The binder covers a patch on a DUF1643 domain-containing protein from Bacillales, made up of a helical face and the loops beside it. Two arginines sit at one end of the face, small and polar side chains in the middle, and a leucine and a glutamate at the other end. The binder is a 65-residue miniprotein that meets this surface with three strands and their adjoining loops.

Target sequence: MKIVSENIKSTAVFSEDQNHEYRYLLTREWDSNKKKATVIMLNPSKATHLKFDTTIMNVHNFIIDYENESYGSYSIVNLFAYRSTDPKLLVNRRQNFEMENDKFLKDAFDNSDIIIIAWGRDFSKVNAITRREINARISNVLEILRAYQNKIYIFWDGKEELINIMPRHPVFLKSYWKLIEYNI

Starting binder: MLVVNVEKDDKSYPYPPSSSVEKILKFLEAARKEFGDNFEYFVNSADEELKEELVKKYKEAVKKS

Folding the sequences together gives this model.
């Protein structure tokens, strides 16, 4: 019988409103001497510092094993800080809360060894106004990301053609997927 | 960096973000071949000069055809 134990420090930064409707950062760390990854997605869902959702569970398990266990933490940031399981609800976000988001992006990017873009690529199912706001936000965040070009990656399933590849959301991420460099 | 989408009948067709005006013009020309003049396109960029270059060149290409 072999018993193993591990400590994970989990931190989340929420808005100060009654329902914590905005999450700016979610970090999990188990080894401060190892590499740090940041993943940037569209917007937060249900996960908290204690609670997983499917997407965060997929990212967590991927980072744990990646590059011969050479990573010791990950941070989750988003294009929008507004928490929702349905991107159509992004219309309800308030700018005074969203304006706080960029400082968390920049801090996470500065402190990471890699940045994984994972905000998805098909927004046809949201309303047209929100889709245009997503695309405008993407262009602004890509400008921020230019300062970090040598650290930028996306998830790759090992099969998709690399020409014209776009960032995938981690909803279907498997532990055997890879990271590839993403030129912006 | 240019973020470009073609929109037709409530569907959005994204092109991968790119700084290549030439590649994006080919994408827009392919949309015109498929949809004629019956689509919209949207250009987002933090680089206003690159955005203006793309829009200008596309309008010139449409005038020639």
């Amino acid at each position: 019988m072999k018993i193993v134990s591990e400590n994970i420090k989990s931190t989340a930064v929420f808005s100060e409103d009654q329902n914590h409707e905005y999450r700016y950062l979610l970090t999990r760390e188990w080894d401060s001497n190892k590499k740090k990854a940041t993943v940037i997605m569209l917007n937060p869902s249900k996960a908290t510092h204690l609670k997983f959702d499917t997407t965060i569970m997929n990212v967590h398990n991927f980072i744990i094993d990646y590059e011969n266990e050479s990573y010791g933490s990950y941070s989750i940031v988003n294009l929008f800080a507004y928490r929702s399981t349905d991107p159509k609800l992004l219309v309800n976000r308030r700018q005074n809360f969203e304006m706080e988001n960029d400082k968390f992006l920049k801090d996470a990017f500065d402190n990471s060894d890699i940045i994984i873009i994972a905000w998805g690529r098909d927004f046809s199912k949201v309303n047209a106004i929100t889709r245009r706001e997503i695309n405008a936000r993407i262009s602004n965040v890509l400008e921020i990301l230019r300062a970090y070009q040598n650290k930028i990656y996306i998830f790759w399933d090992g099969k998709e053609e690399l020409i014209n590849i776009m960032p995938r959301h981690p909803v279907f991420l498997k532990s055997y997927w890879k990271l590839i460099e993403y030129n912006i | 960096m240019l973020v470009v989408n073609v929109e037709k009948d409530d569907k959005s067709y994204p092109y991968p973000p790119s700084s290549s005006v030439e590649k994006i013009l080919k994408f827009l020309e392919a949309a015109r071949k498929e949809f004629g003049d019956n689509f919209e396109y949207f250009v987002n960029s933090a680089d206003e000069e690159l955005k203006e270059e793309l829009v200008k060149k596309y309008k010139e290409a449409v005038k020639k055809s």

The structures here, like all the effects on binding, come from computational prediction and are not measurements. Each design is made from the best one so far, the incumbent, and is compared with it. All replacements are in the binder.

## Design 1: F42→E

Binder F42, on the third strand, rests against target R132. Putting glutamate there is predicted to impair binding, so the starting design stays. The variant cannot be placed on the target with confidence. An acid beside an arginine looks attractive, but an aromatic ring offers arginine a broad surface to lie on, and losing that may cost more than the charge returns.

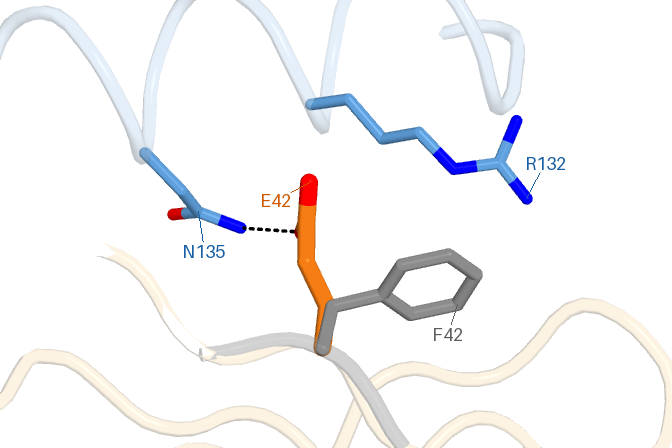
F42→E beside target R132 and N135, with the old side chain in gray, the new one in orange and target residues in blue. In every panel, a dashed line is a polar contact in that particular model; the text counts only contacts that most of the models share.

## Design 2: E40→V/F42→Y/S45→T

Binder E40 forms a salt bridge with target R132, F42 lies against the same arginine, and loop residue S45 grazes target S139. This combination is expected to be a much weaker binder and is dropped. Its position on the target is uncertain. Valine cannot keep the salt bridge, which is one plausible cost, but the three effects cannot be separated.

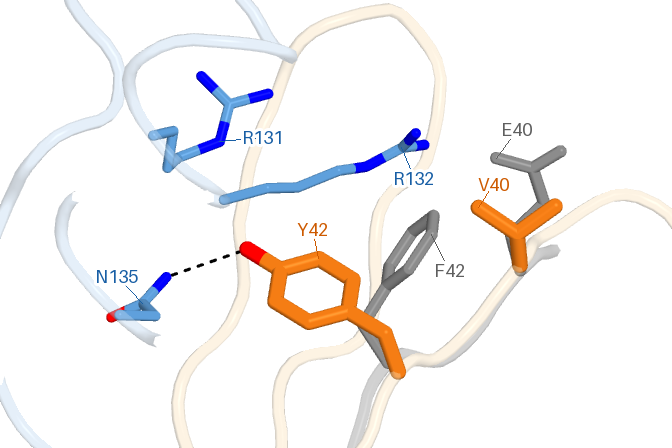
F42→Y and E40→V with target R131, R132 and N135.

## Design 3: M1→L/S12→D/F42→D

Binder M1 touches target L142 and I184. S12, on the second strand, contacts target R131 and has a backbone hydrogen bond to target S124, while F42 covers target R132. Predicted binding is greatly reduced, and no reliable arrangement emerges. Trading the ring at 42 for an acid may hurt as it does in design 1, though the other replacements could also contribute.

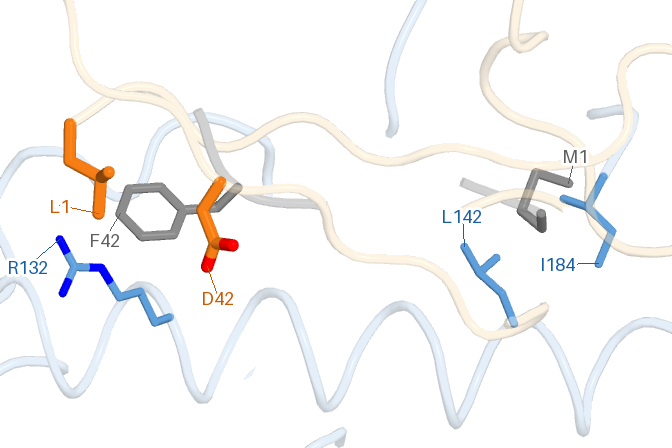
M1→L and F42→D, laid onto the earlier design's pose, with target R132, L142 and I184.

## Design 4: N5→S

On the first strand, binder N5 makes only glancing contact with target N135. Serine is computed to be unfavorable, and N5 stays. There is no trustworthy placement to read new contacts from, and so light an original contact explains little. Perhaps a shorter side chain leaves this part of the interface underfilled.

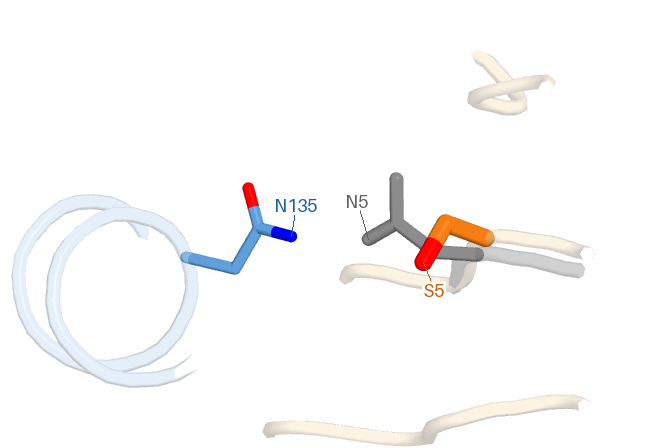
N5→S next to target N135.

## Design 5: A46→K

Binder A46 sits in a loop against target E143. Lysine is predicted to impair binding severely, leaving the complex without a dependable geometry. Although it could in principle pair with the glutamate, a long charged chain may simply not fit where a methyl group does.

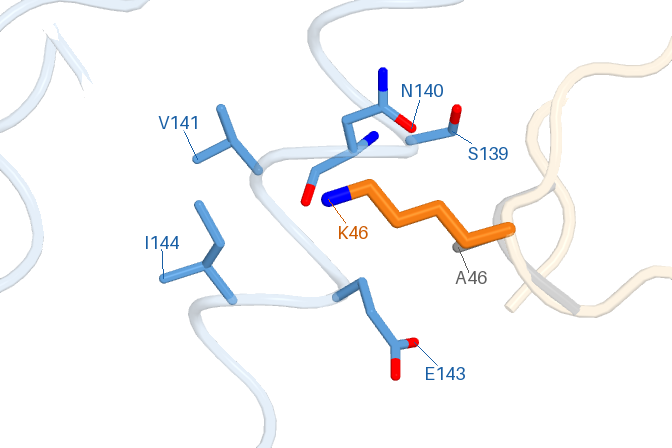
A46→K, superposed on the earlier design's pose, with target S139, N140, V141, E143 and I144.

## Design 6: Y15→F/F42→I/A46→M

Binder Y15 brushes the target loop residues N164 and M166, F42 meets target R132, and A46 meets target E143. The result is expected to be a weaker binder, so the incumbent holds. The new contacts are uncertain. Losing the ring at 42 and enlarging 46 both echo earlier designs, but neither can be singled out here.

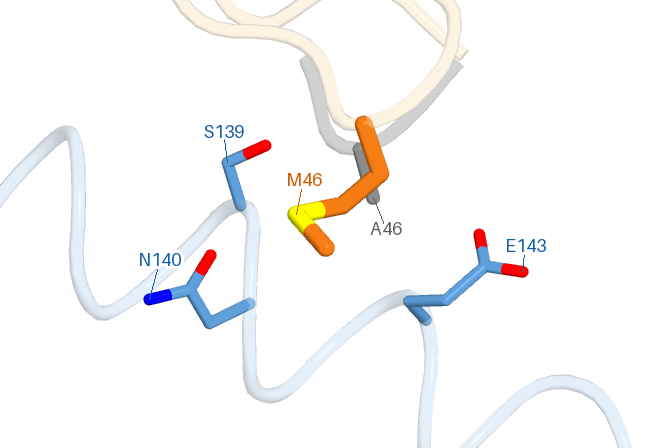
A46→M near target S139, N140 and E143.

## Design 7: E7→Y

From the first strand, binder E7 makes salt bridges with target R131 and R132. Tyrosine is computed to be strongly unfavorable, and the variant finds no convincing position. As a lone replacement, this is informative: the arginine pair probably needs a negative partner here, and an aromatic ring does not supply one.

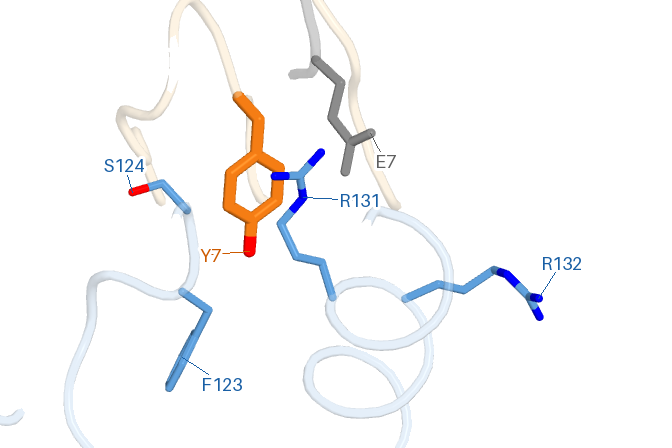
E7→Y with target F123, S124, R131 and R132.

## Design 8: S20→D

Binder S20 lies in a loop with no consistent contact to the target. With aspartate, predicted binding is essentially unchanged, and the replacement is not kept. D20 also makes no lasting contact, which suggests that negative charge does little unless it can reach a partner.

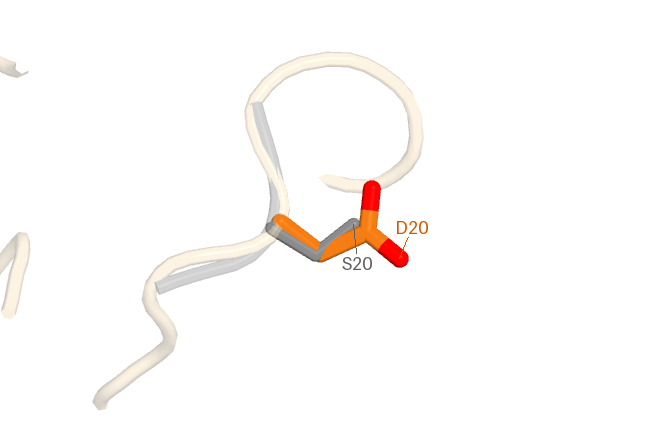
S20→D, with no target residue near enough to draw.

## Design 9: N44→F

Binder N44, on the third strand, lies against target N135 and A136 in the middle of the helical face. Phenylalanine is predicted to improve binding, and this design becomes the incumbent.

F44 keeps both contacts and also reaches target R132. The small target alanine probably leaves room for a ring to settle on the helix and meet the arginine's side chain. Elsewhere, the binder loses the backbone hydrogen bond from S12 to target S124 and the salt bridge from E40 to target R132, so neither appears indispensable.

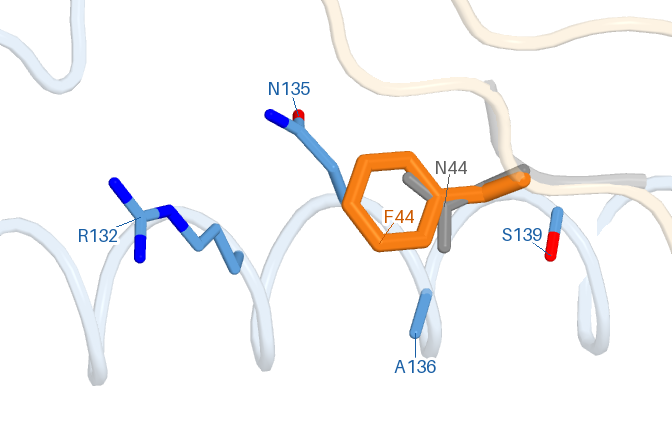
N44→F with target R132, N135, A136 and S139.

## Design 10: N5→Y/E7→Q/S12→Y

In the new incumbent, binder N5 lightly touches target R131 and N135, E7 pairs with target R131 and R132, and S12 contacts target S124 and R131. Together the replacements are predicted to impair binding greatly, and they are discarded. No placement is reliable enough to interpret. Given design 7, neutralizing E7 is the natural suspect, but this design alone cannot clear the two tyrosines.

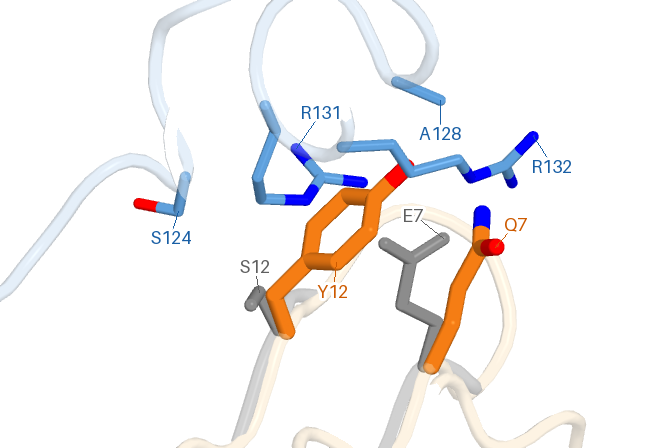
E7→Q and S12→Y, overlaid on the earlier design's pose, with target S124, A128, R131 and R132.

## Design 11: S12→Y

Here only binder S12, which touches target S124 and R131, is replaced. Predicted binding is about the same, so serine stays. Y12 keeps the contact with target R131 and exchanges target S124 for F123. The ring seems to be accommodated, with the contact gained roughly offsetting the one lost.

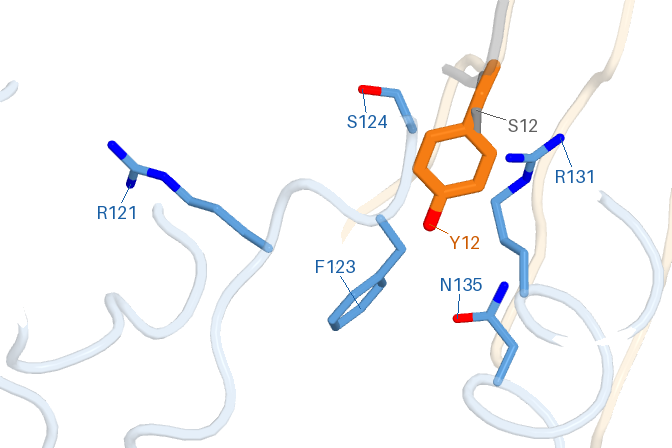
S12→Y among target R121, F123, S124, R131 and N135.

## Design 12: N5→Y

Binder N5 only skims target R131 and N135. With tyrosine in its place, the design is expected to be a stronger binder, and Y5 is carried forward alongside F44.

The ring lies against target R131, R132 and N135, and Y5 also hydrogen-bonds to the backbone of target R132. It probably fills space that asparagine and serine leave open. Binder E7 gives up its salt bridge with target R132 but keeps the one with R131. Since neither tyrosine is harmful alone, E7→Q becomes the likelier cause of the result in design 10, although it is not tested by itself.

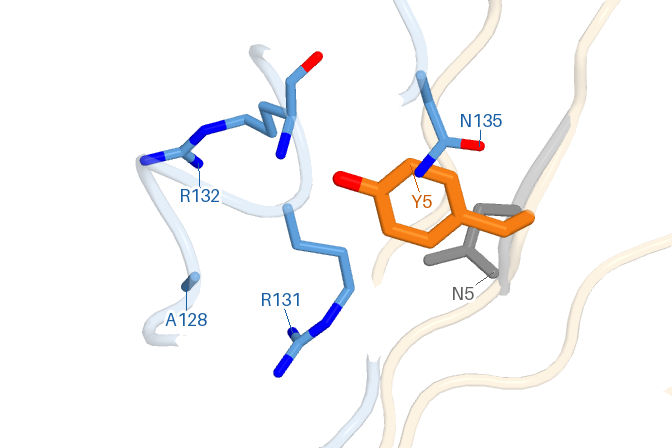
N5→Y with target A128, R131, R132 and N135.

## Design 13: Y5→S/E7→D/F42→M

All three binder positions face the arginines: Y5 spans target R131, R132 and N135, E7 pairs with target R131, and F42 leans on target R132. The set is computed to be highly unfavorable, and its contacts cannot be assigned with confidence. Removing two rings while shortening the acid plausibly strips much of the arginines' support. Whether aspartate alone would serve at 7 remains open.

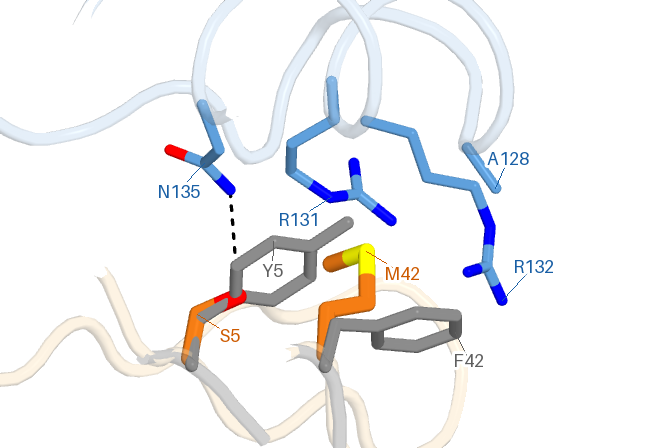
Y5→S and F42→M with target A128, R131, R132 and N135.

## Design 14: V3→L/P16→F/F44→H

Binder V3 contacts target N135 and S139, P16 sits against target N164 and M166, and F44 covers target R132, N135 and A136. Predicted binding is sharply reduced, with no clear docking geometry. Leucine may crowd the helix, losing proline may loosen the binder's loop, and histidine is smaller and more polar than phenylalanine. Any of these could be responsible.

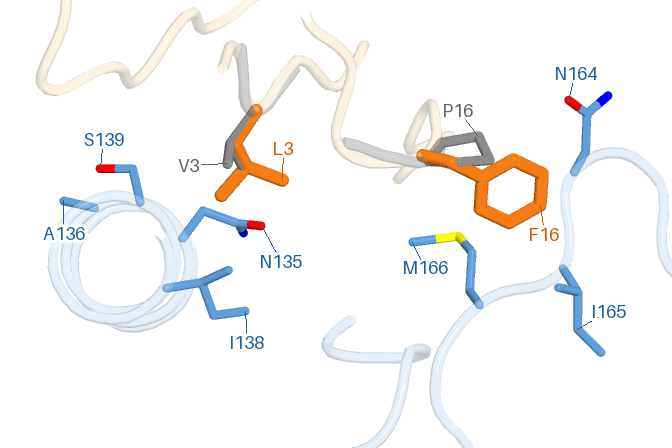
P16→F and V3→L, laid onto the earlier design's pose, with target N135, A136, I138, S139, N164, I165 and M166.

## Design 15: Y5→P/S12→A/Y15→F

Binder Y5 lies across target R131, R132 and N135, S12 now touches only target R131, and Y15 grazes target N164 and M166. This variant is expected to be a far weaker binder, and the incumbent stands. Where it would sit is unclear. Proline is the likeliest problem on chemical grounds, because it removes the ring and also a backbone NH that strands use for pairing, but its effect is not isolated.

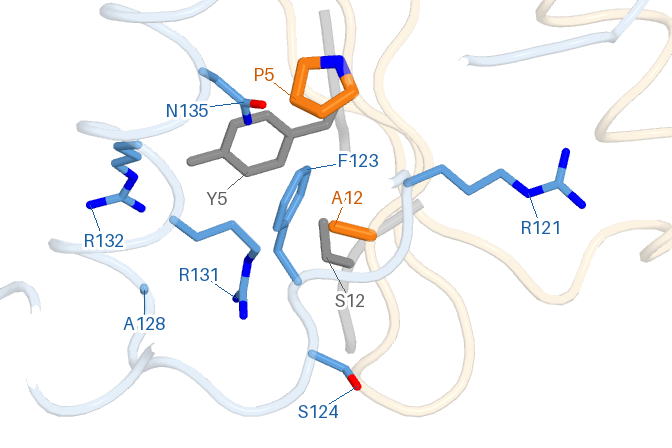
Y5→P and S12→A with target R121, F123, S124, A128, R131, R132 and N135.

## Design 16: Y5→F

This replacement removes just the hydroxyl from binder Y5, which contacts target R131, R132 and N135 and hydrogen-bonds to the R132 backbone. It is predicted to impair binding, so tyrosine stays.

F5 touches the same target residues but lacks the hydrogen bond. Binder E7 regains its salt bridge with target R132 and adds close contact with R131, apparently without making up the difference. The comparison suggests that the hydroxyl contributes something beyond the ring's bulk.

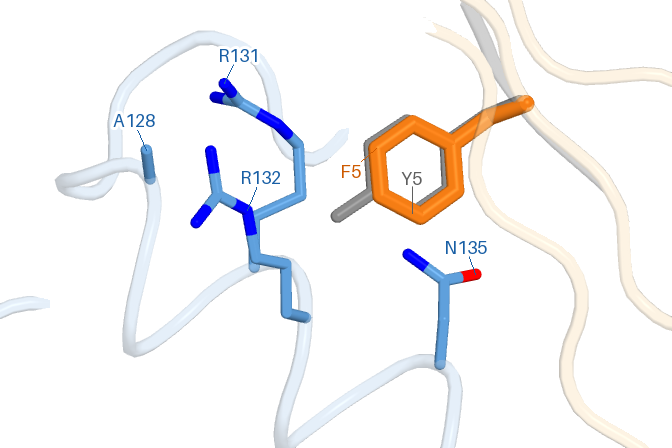
Y5→F with target A128, R131, R132 and N135.

## Design 17: S12→Y/Y15→F/A31→Y

Binder S12 touches target R131, Y15 brushes target N164 and M166, and A31, in the first helix, has no persistent target contact. The combination is computed to be favorable, and all three replacements are kept.

Y12 now lies against target D122, F123, S124 and R131 and hydrogen-bonds to target N135. F15 only skims target M166, and Y31 has no regular contact with the target. The contacts make Y12 a tempting explanation, yet the same replacement is neutral in design 11. Y5, absent then, may help position it, or the other two replacements may matter indirectly. The gain can only be credited to the set.

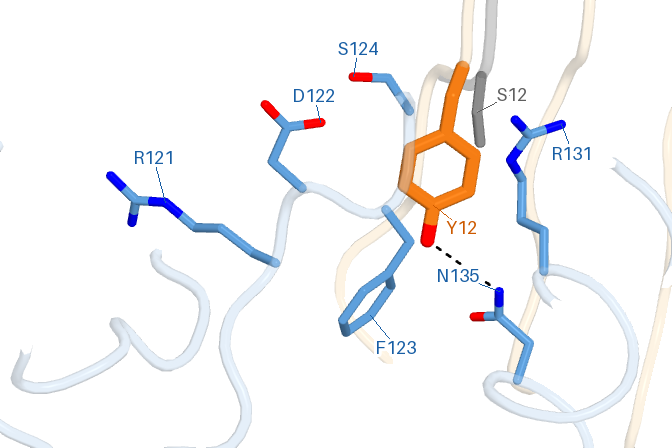
S12→Y with target R121, D122, F123, S124, R131 and N135.

## What the target wants

Design 17 is the best overall. It carries N5→Y/S12→Y/Y15→F/A31→Y/N44→F and is expected to be a much stronger binder than the starting design.

Final binder: MLVVYVEKDDKYYPFPPSSSVEKILKFLEAYRKEFGDNFEYFVFSADEELKEELVKKYKEAVKKS

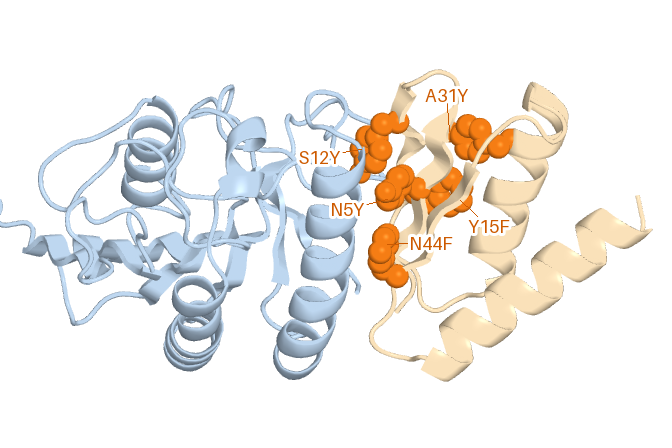
The whole final complex, with the target in pale blue, the binder in pale orange and the side chains that differ from the start as orange spheres.

The predictions favor aromatic side chains gathered around target R131, R132 and N135, together with a well-placed acid. On the binder, that means phenylalanine at 42 and 44, tyrosine at 5, and glutamate at 7 to pair with target R131. Tyrosine is preferred over phenylalanine at 5, although its hydrogen bond to the target backbone is not seen in the final complex, so that explanation stays tentative. Tyrosine at 12 extends the interface onto the target loop from D122 to S124, with a predicted benefit only in combination.

Nonpolar binder residues cover the rest of the patch. M1 meets target L142 and I184, P17 meets target L142, V3 lies on target N135 and S139, and A46 fits against target E143. Binder P14, P16 and F27 line the target loop bearing N164 and M166. Apart from A46, none of these is varied alone, so their importance is inferred mainly from contacts.

The predictions argue against removing the charge at binder position 7, putting serine or proline at 5, giving up the ring at 42, or placing a long side chain at 46. They also caution against choosing by charge alone: glutamate at 42 beside target R132 and lysine at 46 beside target E143 both look complementary, and both are computed to be unfavorable.